Biochemist: Our starting design is a nanobody against a Dabb family protein from an Oscillospiraceae bacterium.

The target is: MYAILYVQFFCEVFIMIKHIVMWKFKEEAEGRTKLQNMELVRDRLYALVPIVPQIKKMEIGFDFGKTPMSYDMMLYTEFETKEDLNIYAVDSEHAKVKKIVAATTEARVVLDYEA

The nanobody is: EVQLVESGGGLVQAGGSLRLSCAASGFTGTFDYTGWYRQAPGKQRVVVASIGDGFPTYYSNSVKGRFTISRDNAKNTVYLQMNSLKPEDTAVYYCAKKVARSRRSGLGGASYWGQGTQVTVSS

Here is the predicted structure of the unmutated complex.
Amino acid sequence: MYAILYVQFFCEVFIMIKHIVMWKFKEEAEGRTKLQNMELVRDRLYALVPIVPQIKKMEIGFDFGKTPMSYDMMLYTEFETKEDLNIYAVDSEHAKVKKIVAATTEARVVLDYEA
Amino acid sequence: EVQLVESGGGLVQAGGSLRLSCAASGFTGTFDYTGWYRQAPGKQRVVVASIGDGFPTYYSNSVKGRFTISRDNAKNTVYLQMNSLKPEDTAVYYCAKKVARSRRSGLGGASYWGQGTQVTVSS
């Protein structure tokens, strides 16, 4: 008599790590306008995708509402694990982008969550 | 062995068009990102356009409205249609692809680059 082998298919809901950042940009910095700096930072962030394997999703949006409560630009990223987020956070190429961000922005908020 | 091959480069007059292709071989899995990059002599390699799952289609400001990126998943090929070409578009064009991360893939997250294809736009 053969023992029944249960092939347990784990119905895994992939819980992803979501990393959201929003910035307010200076009106002028580094010899560029606010919009030029936003576009530069966006381009430099998107350029990280092929060199940081841990990035699973990336979307960047510019605010259109322009109210006193509005930020200027949003980064949405996803990672498979908290460790992967940490690897992204300390990546040497990402650090170069963070220097540009530090020189061109005046406010930053962040939200990290699982879903 | 995974190989990316760019094709479609060449010499073209300003205002002309070219269509670049980036084809992958030696890989039966899925790429979830393809980006086109270019490097002019003496300059850094910069992103031109990209497409993927979980990555909105992106164009740098210098090419937006003139270039169109598209993909054929059945052929594992990504195209860059380049219209209204300018001398400033002269560069070596590289494609990069990122392997989809999954629990099953030992190559998940890895990126590969092609050897490049020359585009020269004469005035």

How does it sit?

Structural biologist: Numbering each chain sequentially, without an antibody scheme, the binder's Y33, Y37, A96 and S111 gather around target P50. In CDR2, F55 lies against the target's K56 to M58 strand, and Y58 meets the helix bearing R42, D43 and Y46. In CDR3, K98 hydrogen-bonds to a target loop, while R101 forms salt bridges with target E80 and D84. Nothing here is measured: the structures are predicted, and each effect is judged by the model's score for the interface. Each design is compared with the best so far, the reference.

Biochemist: What does the mutation F55V do?

Structural biologist: F55 rests on target V49, K56, K57 and M58. With valine the design ranks lower, and the model cannot place it reliably. A short, branched side chain probably covers less of this patch than the ring does.

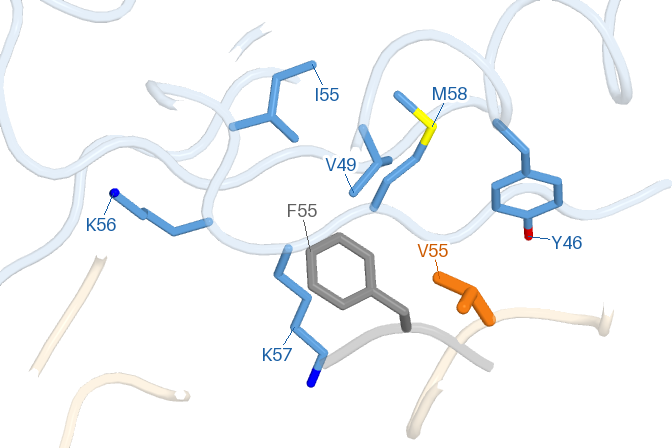
F55V near target V49 and I55 to M58, with the old side chain gray, the new one orange and target residues blue. In every panel, a dashed line is a polar contact in that particular model; the text follows the consensus of the predictions, so the two can differ.

Biochemist: And Y33Q, in CDR1?

Structural biologist: The tyrosine leans on target V49 and P50. The predicted effect is negative. There is no dependable pose to inspect, but a polar amide may be a poor partner for those two nonpolar residues.

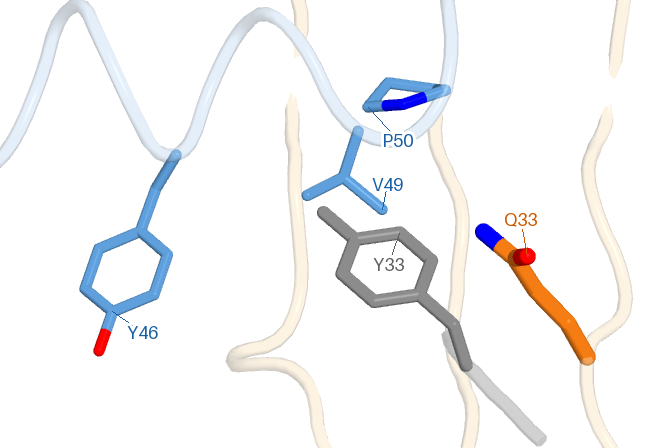
Y33Q beside target Y46, V49 and P50.

Biochemist: What about T34S, next door?

Structural biologist: T34 makes no consistent contact with the target. The design ranks far higher, and T34S enters the reference. Serine makes no consistent contact either, so the interface doesn't explain the gain. Losing a methyl group might let CDR1 settle differently.

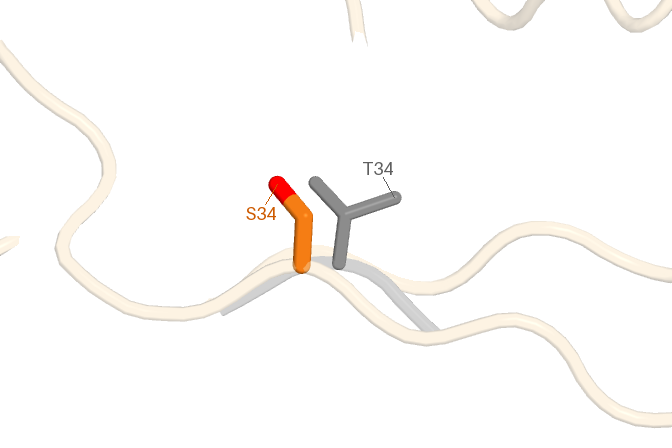
T34S, with no target residue close enough to draw.

Biochemist: How does P56K fare?

Structural biologist: This CDR2 proline sits against target E59. The modelled interaction gets much weaker, and the placement becomes uncertain. Lysine might seem a natural partner for glutamate, but proline's restraint on the backbone may matter more.

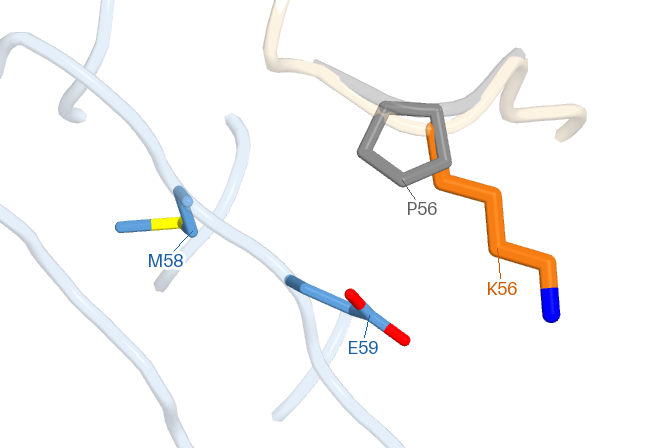
P56K with target M58 and E59.

Biochemist: What happens with G108P in CDR3?

Structural biologist: G108 only grazes target K56. The ranking is about the same, so the reference keeps glycine. The proline finds no steady partner. Binder Y58 gains packing on target D43, while K98 loses its bonds to target V49 and V52, and R101 stops packing on target K56. These shifts may offset one another.

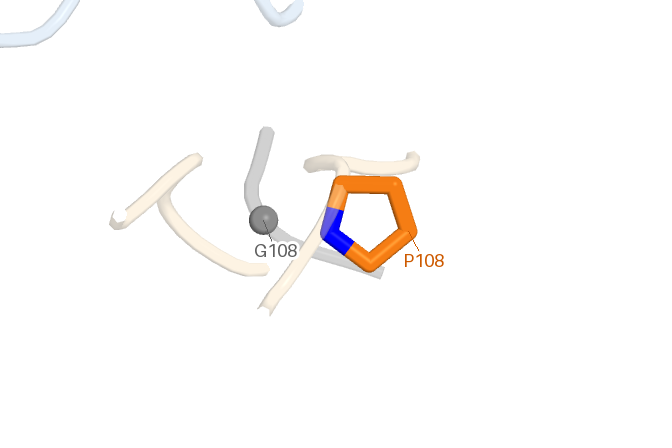
G108P, with the old binder laid onto the new pose and no target residue near enough to draw.

Biochemist: And K98R?

Structural biologist: K98 donates hydrogen bonds to the target backbone at V49, V52, P53 and I55, and touches V49. Arginine is inferior by the score. It rests on P53 and keeps only the bonds to V49 and I55, while binder A96 and R101 lose packing. The charge is unchanged, so shape is the likely issue: lysine's compact tip may fit among these carbonyls better than a flat guanidinium.

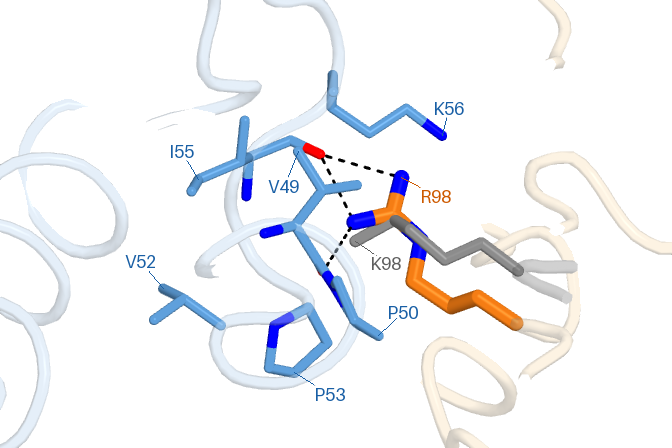
K98R among target V49, P50, V52, P53, I55 and K56.

Biochemist: What does G54I do in CDR2?

Structural biologist: G54 shares a backbone hydrogen bond with target M58. The mutation is predicted to be very harmful. Isoleucine lies on target K57 instead of making that bond. Binder A100 and R104 gain contacts with target K56 and F14, but R101 loses its salt bridge to target E80. The added bulk perhaps shifts how the loops sit.

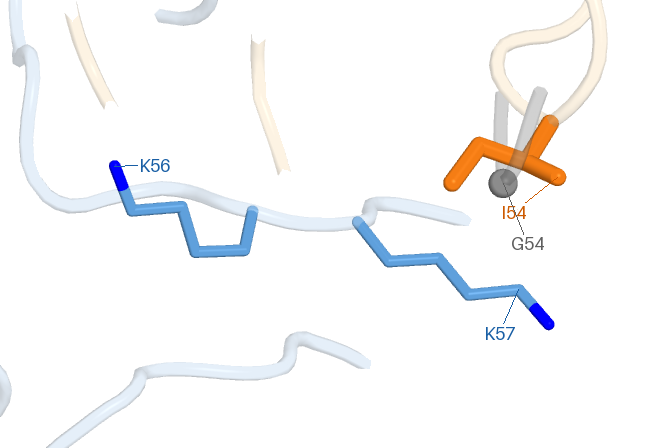
G54I next to target K56 and K57.

Biochemist: How about Y33A?

Structural biologist: Y33 still lies on target V49 and P50. Alanine is superior by the score, so the reference becomes Y33A/T34S. It scarcely reaches those residues, but binder Y37 and V47 now engage target A47, and binder S50 meets P50. Some contacts go, including the bond from G54 to target M58. I infer that a small nonpolar residue lets the framework settle closer, which the longer, polar glutamine would not.

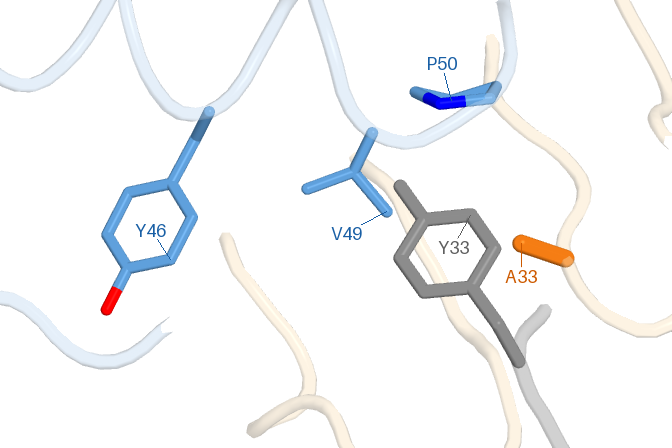
Y33A beside target Y46, V49 and P50.

Biochemist: What does P56V do on that background?

Structural biologist: Here P56 just brushes target Y46 and M58. The design ranks far lower and has no trustworthy pose. Since valine and lysine both do badly, the loss of proline's ring seems a likelier cause than charge.

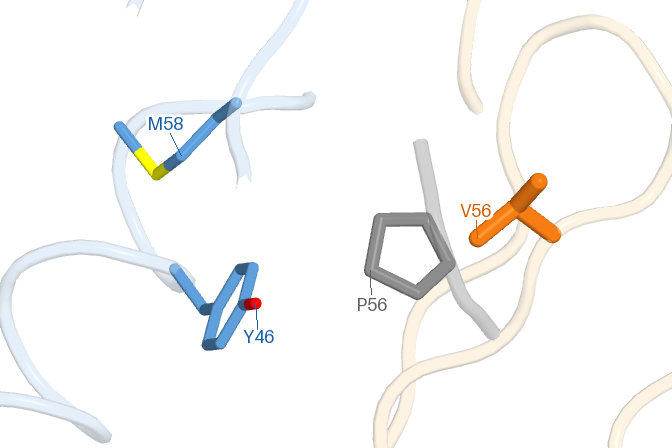
P56V laid onto the earlier design's pose, near target Y46 and M58.

Biochemist: And K98Y?

Structural biologist: The lysine now bonds to the backbone of target V49, V52 and I55, and lies along V49 and P50. The predicted effect is strongly negative, with no clear placement. A bulky, neutral ring presumably cannot replace an ammonium group that serves several carbonyls at once.

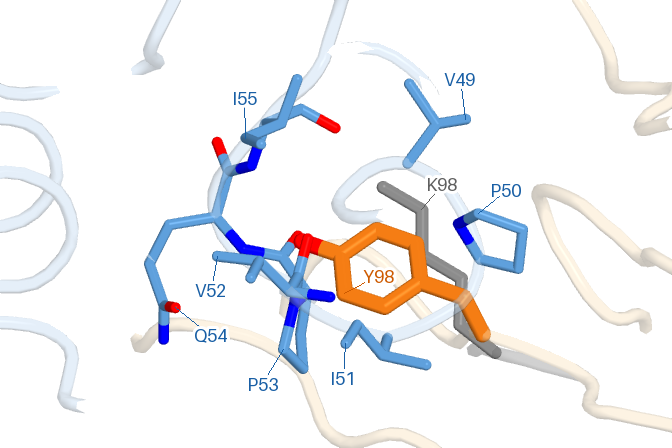
K98Y laid onto the earlier design's pose, with target V49 through I55.

Biochemist: What comes of F55E?

Structural biologist: F55 covers target V49 and the stretch from I55 to M58. With glutamate the modelled interaction gets far weaker, and no reliable pose emerges. Target K56 and K57 might suggest an acidic partner, but this patch appears to favor a broad nonpolar face, and burying a carboxylate is costly.

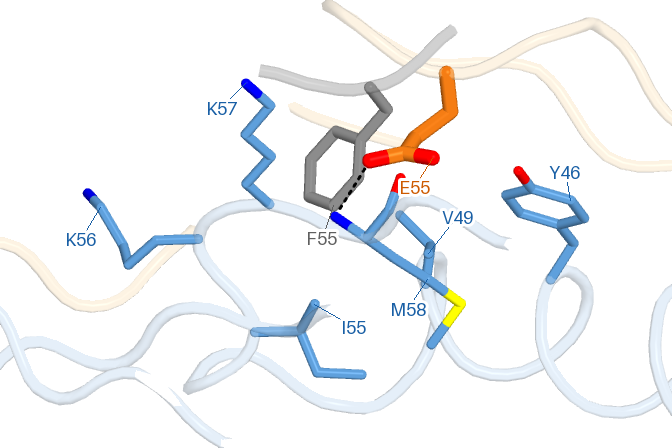
F55E with target Y46, V49 and I55 to M58.

Biochemist: What about G108P on the current reference?

Structural biologist: G108 now lightly touches target Q54. The design ranks higher, making Y33A/T34S/G108P the reference. Proline touches Q54 just as lightly, and the contact gained is between binder A33 and target V49. Proline may stiffen CDR3 in a shape that suits this arrangement. The same mutation is neutral without Y33A, so its value depends on the background.

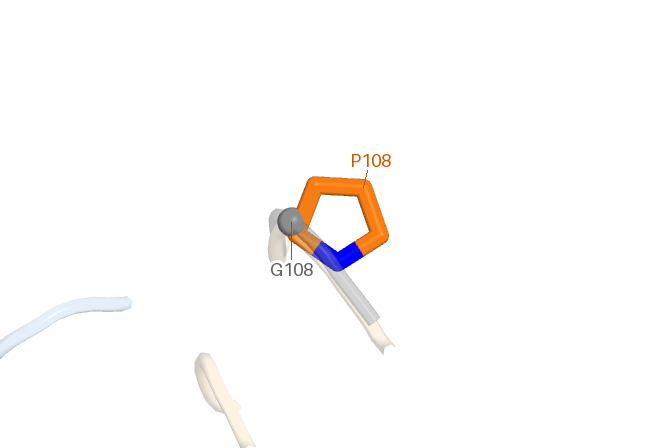
G108P, with no target residue within drawing distance.

Biochemist: And F55D?

Structural biologist: The ring still spans target V49 and I55 to M58. Aspartate is far inferior by the score. It hydrogen-bonds to the M58 backbone, but the ring's packing is gone, as is that of binder A33 on target V49 and binder R104 on target F14. A polar bond apparently cannot repay the lost nonpolar surface.

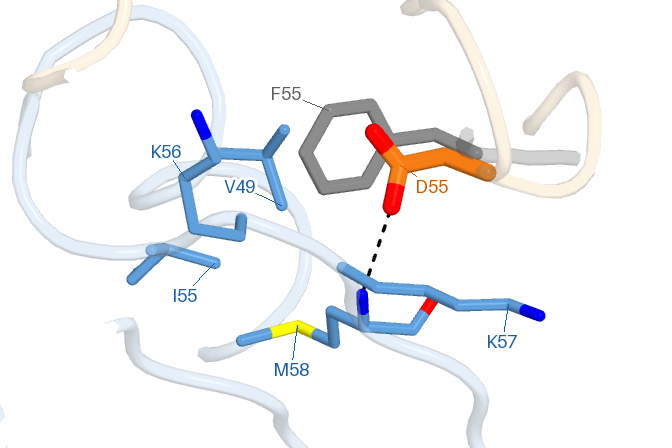
F55D with target V49 and I55 to M58.

Biochemist: How does K98V compare?

Structural biologist: K98 bonds to the target backbone at V49, V52 and I55, with its chain against V49, P50 and P53. The design ranks much lower. Valine still contacts P50 and P53 but makes none of those bonds, which suggests that lysine's charged tip supplies much of its value.

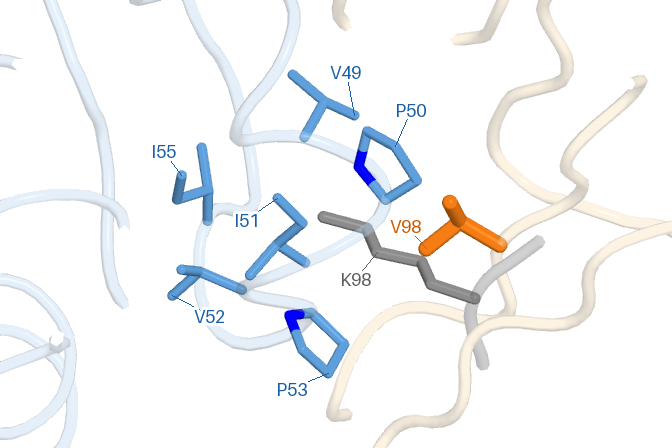
K98V among target V49 to P53 and I55.

Biochemist: What does P56K do in this setting?

Structural biologist: The proline now rests on target Y46. Lysine is again predicted to be very harmful, and the pose is unresolved. Proline is preferred even as its target neighbors change, which fits a role in shaping CDR2.

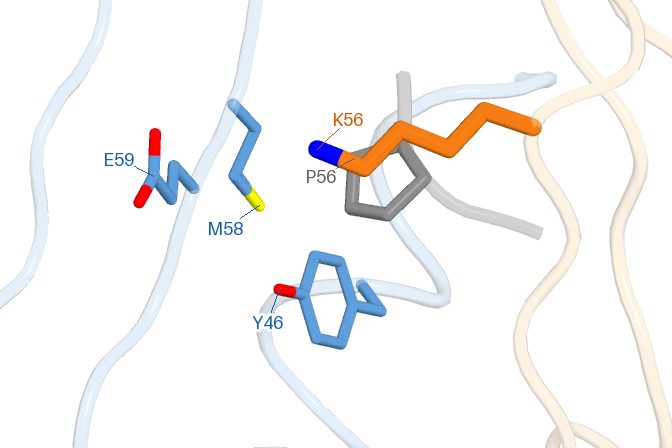
P56K near target Y46, M58 and E59.

Biochemist: And S34R?

Structural biologist: S34 makes only glancing contact with target P50. The predicted effect is large and negative. Without a credible pose I can only infer crowding, though that would agree with serine outranking threonine too.

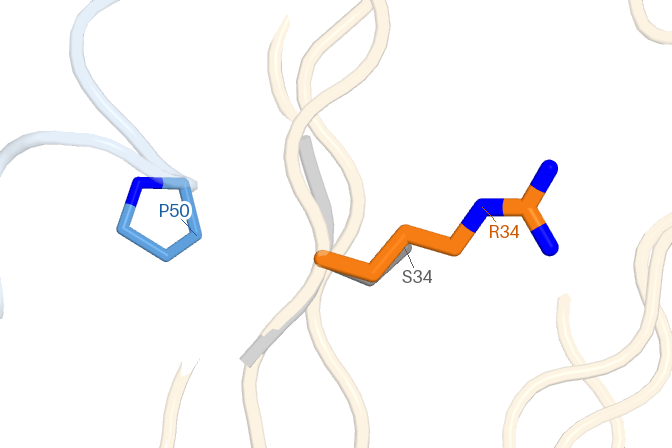
S34R beside target P50.

Biochemist: What about R103H in CDR3?

Structural biologist: R103 hydrogen-bonds to the backbone of target I15 and E80, rests on E80, and also bonds to it through its own backbone. The mutation is predicted to be harmless but brings no gain, so arginine stays. Histidine keeps that last bond, lies against target E80, T81 and D84, and hydrogen-bonds to D84. Meanwhile binder R101 loses its E80 salt bridge and its packing on D84. It looks like an even trade.

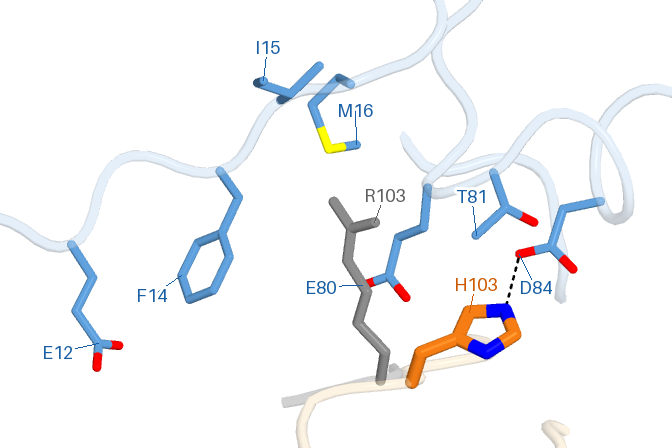
R103H with target residues including I15, E80, T81 and D84.

Biochemist: What happens with A33W?

Structural biologist: A33 sits against target V49. The modelled interaction gets much weaker. Tryptophan reaches both V49 and P50, and binder G54 regains its bond to target M58, as with tyrosine here. However, binder S50 and K98 come off target P50, and K98 loses its bond to V49. The large ring probably props the binder away from that loop.

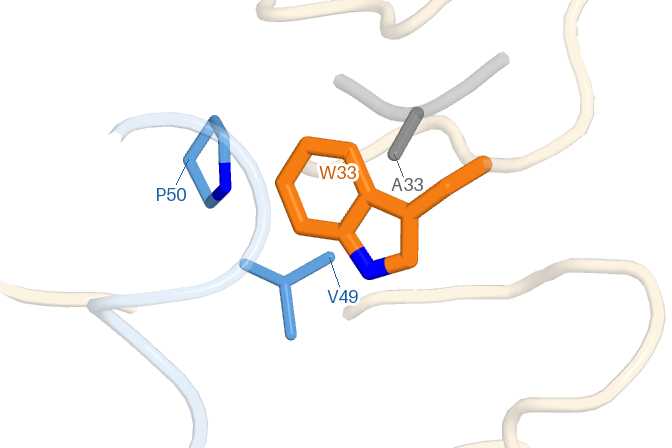
A33W against target V49 and P50.

Biochemist: And G35E?

Structural biologist: This CDR1 glycine is just within reach of target P50. The design ranks far lower, and the model settles on no convincing pose. Glutamate likely forces both bulk and charge into a tight, nonpolar spot.

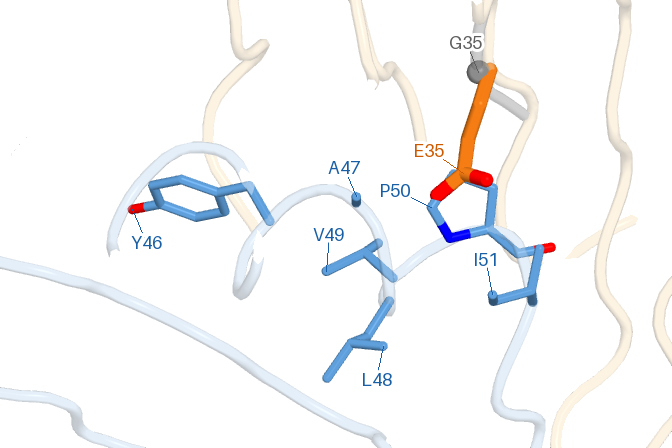
G35E laid onto the earlier design's pose, with target Y46 through I51.

Biochemist: Which design is best overall?

Structural biologist: Y33A/T34S/G108P, which ranks far above the start and has a confidently predicted interface.

Its sequence is: EVQLVESGGGLVQAGGSLRLSCAASGFTGTFDASGWYRQAPGKQRVVVASIGDGFPTYYSNSVKGRFTISRDNAKNTVYLQMNSLKPEDTAVYYCAKKVARSRRSGLPGASYWGQGTQVTVSS

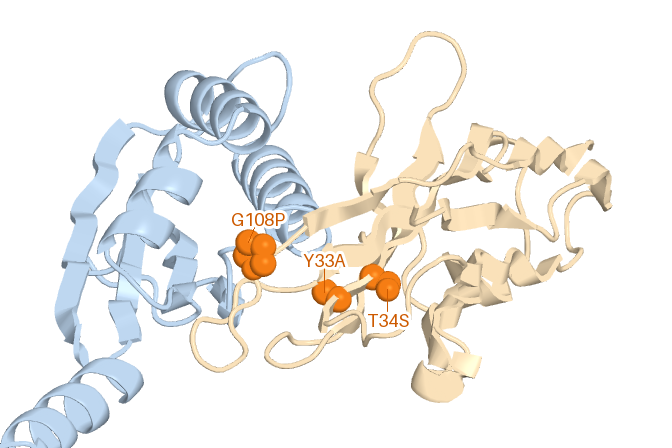
The whole final complex, with the target pale blue, the binder pale orange and side chains that differ from the start as orange spheres.

Biochemist: So what does this target want from a binder?

Structural biologist: The predictions favor a close fit around target V49 and P50 and the loop and strand that follow. On the binder, that means lysine at 98 to bond with the loop's carbonyls, phenylalanine at 55 to cover the strand, and proline at 56, probably to shape CDR2. Around these, Y37 and Y58 meet the target helix and R101 pairs with target E80 and D84, though no mutation tests those positions. Binder position 103 accepts arginine or histidine.

They also favor small binder residues where room seems scarce: alanine at 33, serine at 34, and glycine at 35 and 54. Proline at 108 is predicted to help once alanine occupies 33. They disfavor bulk at those small positions, a shorter or acidic side chain at 55, and replacing P56 or K98, even when a substitute keeps the charge or seems to complement one nearby.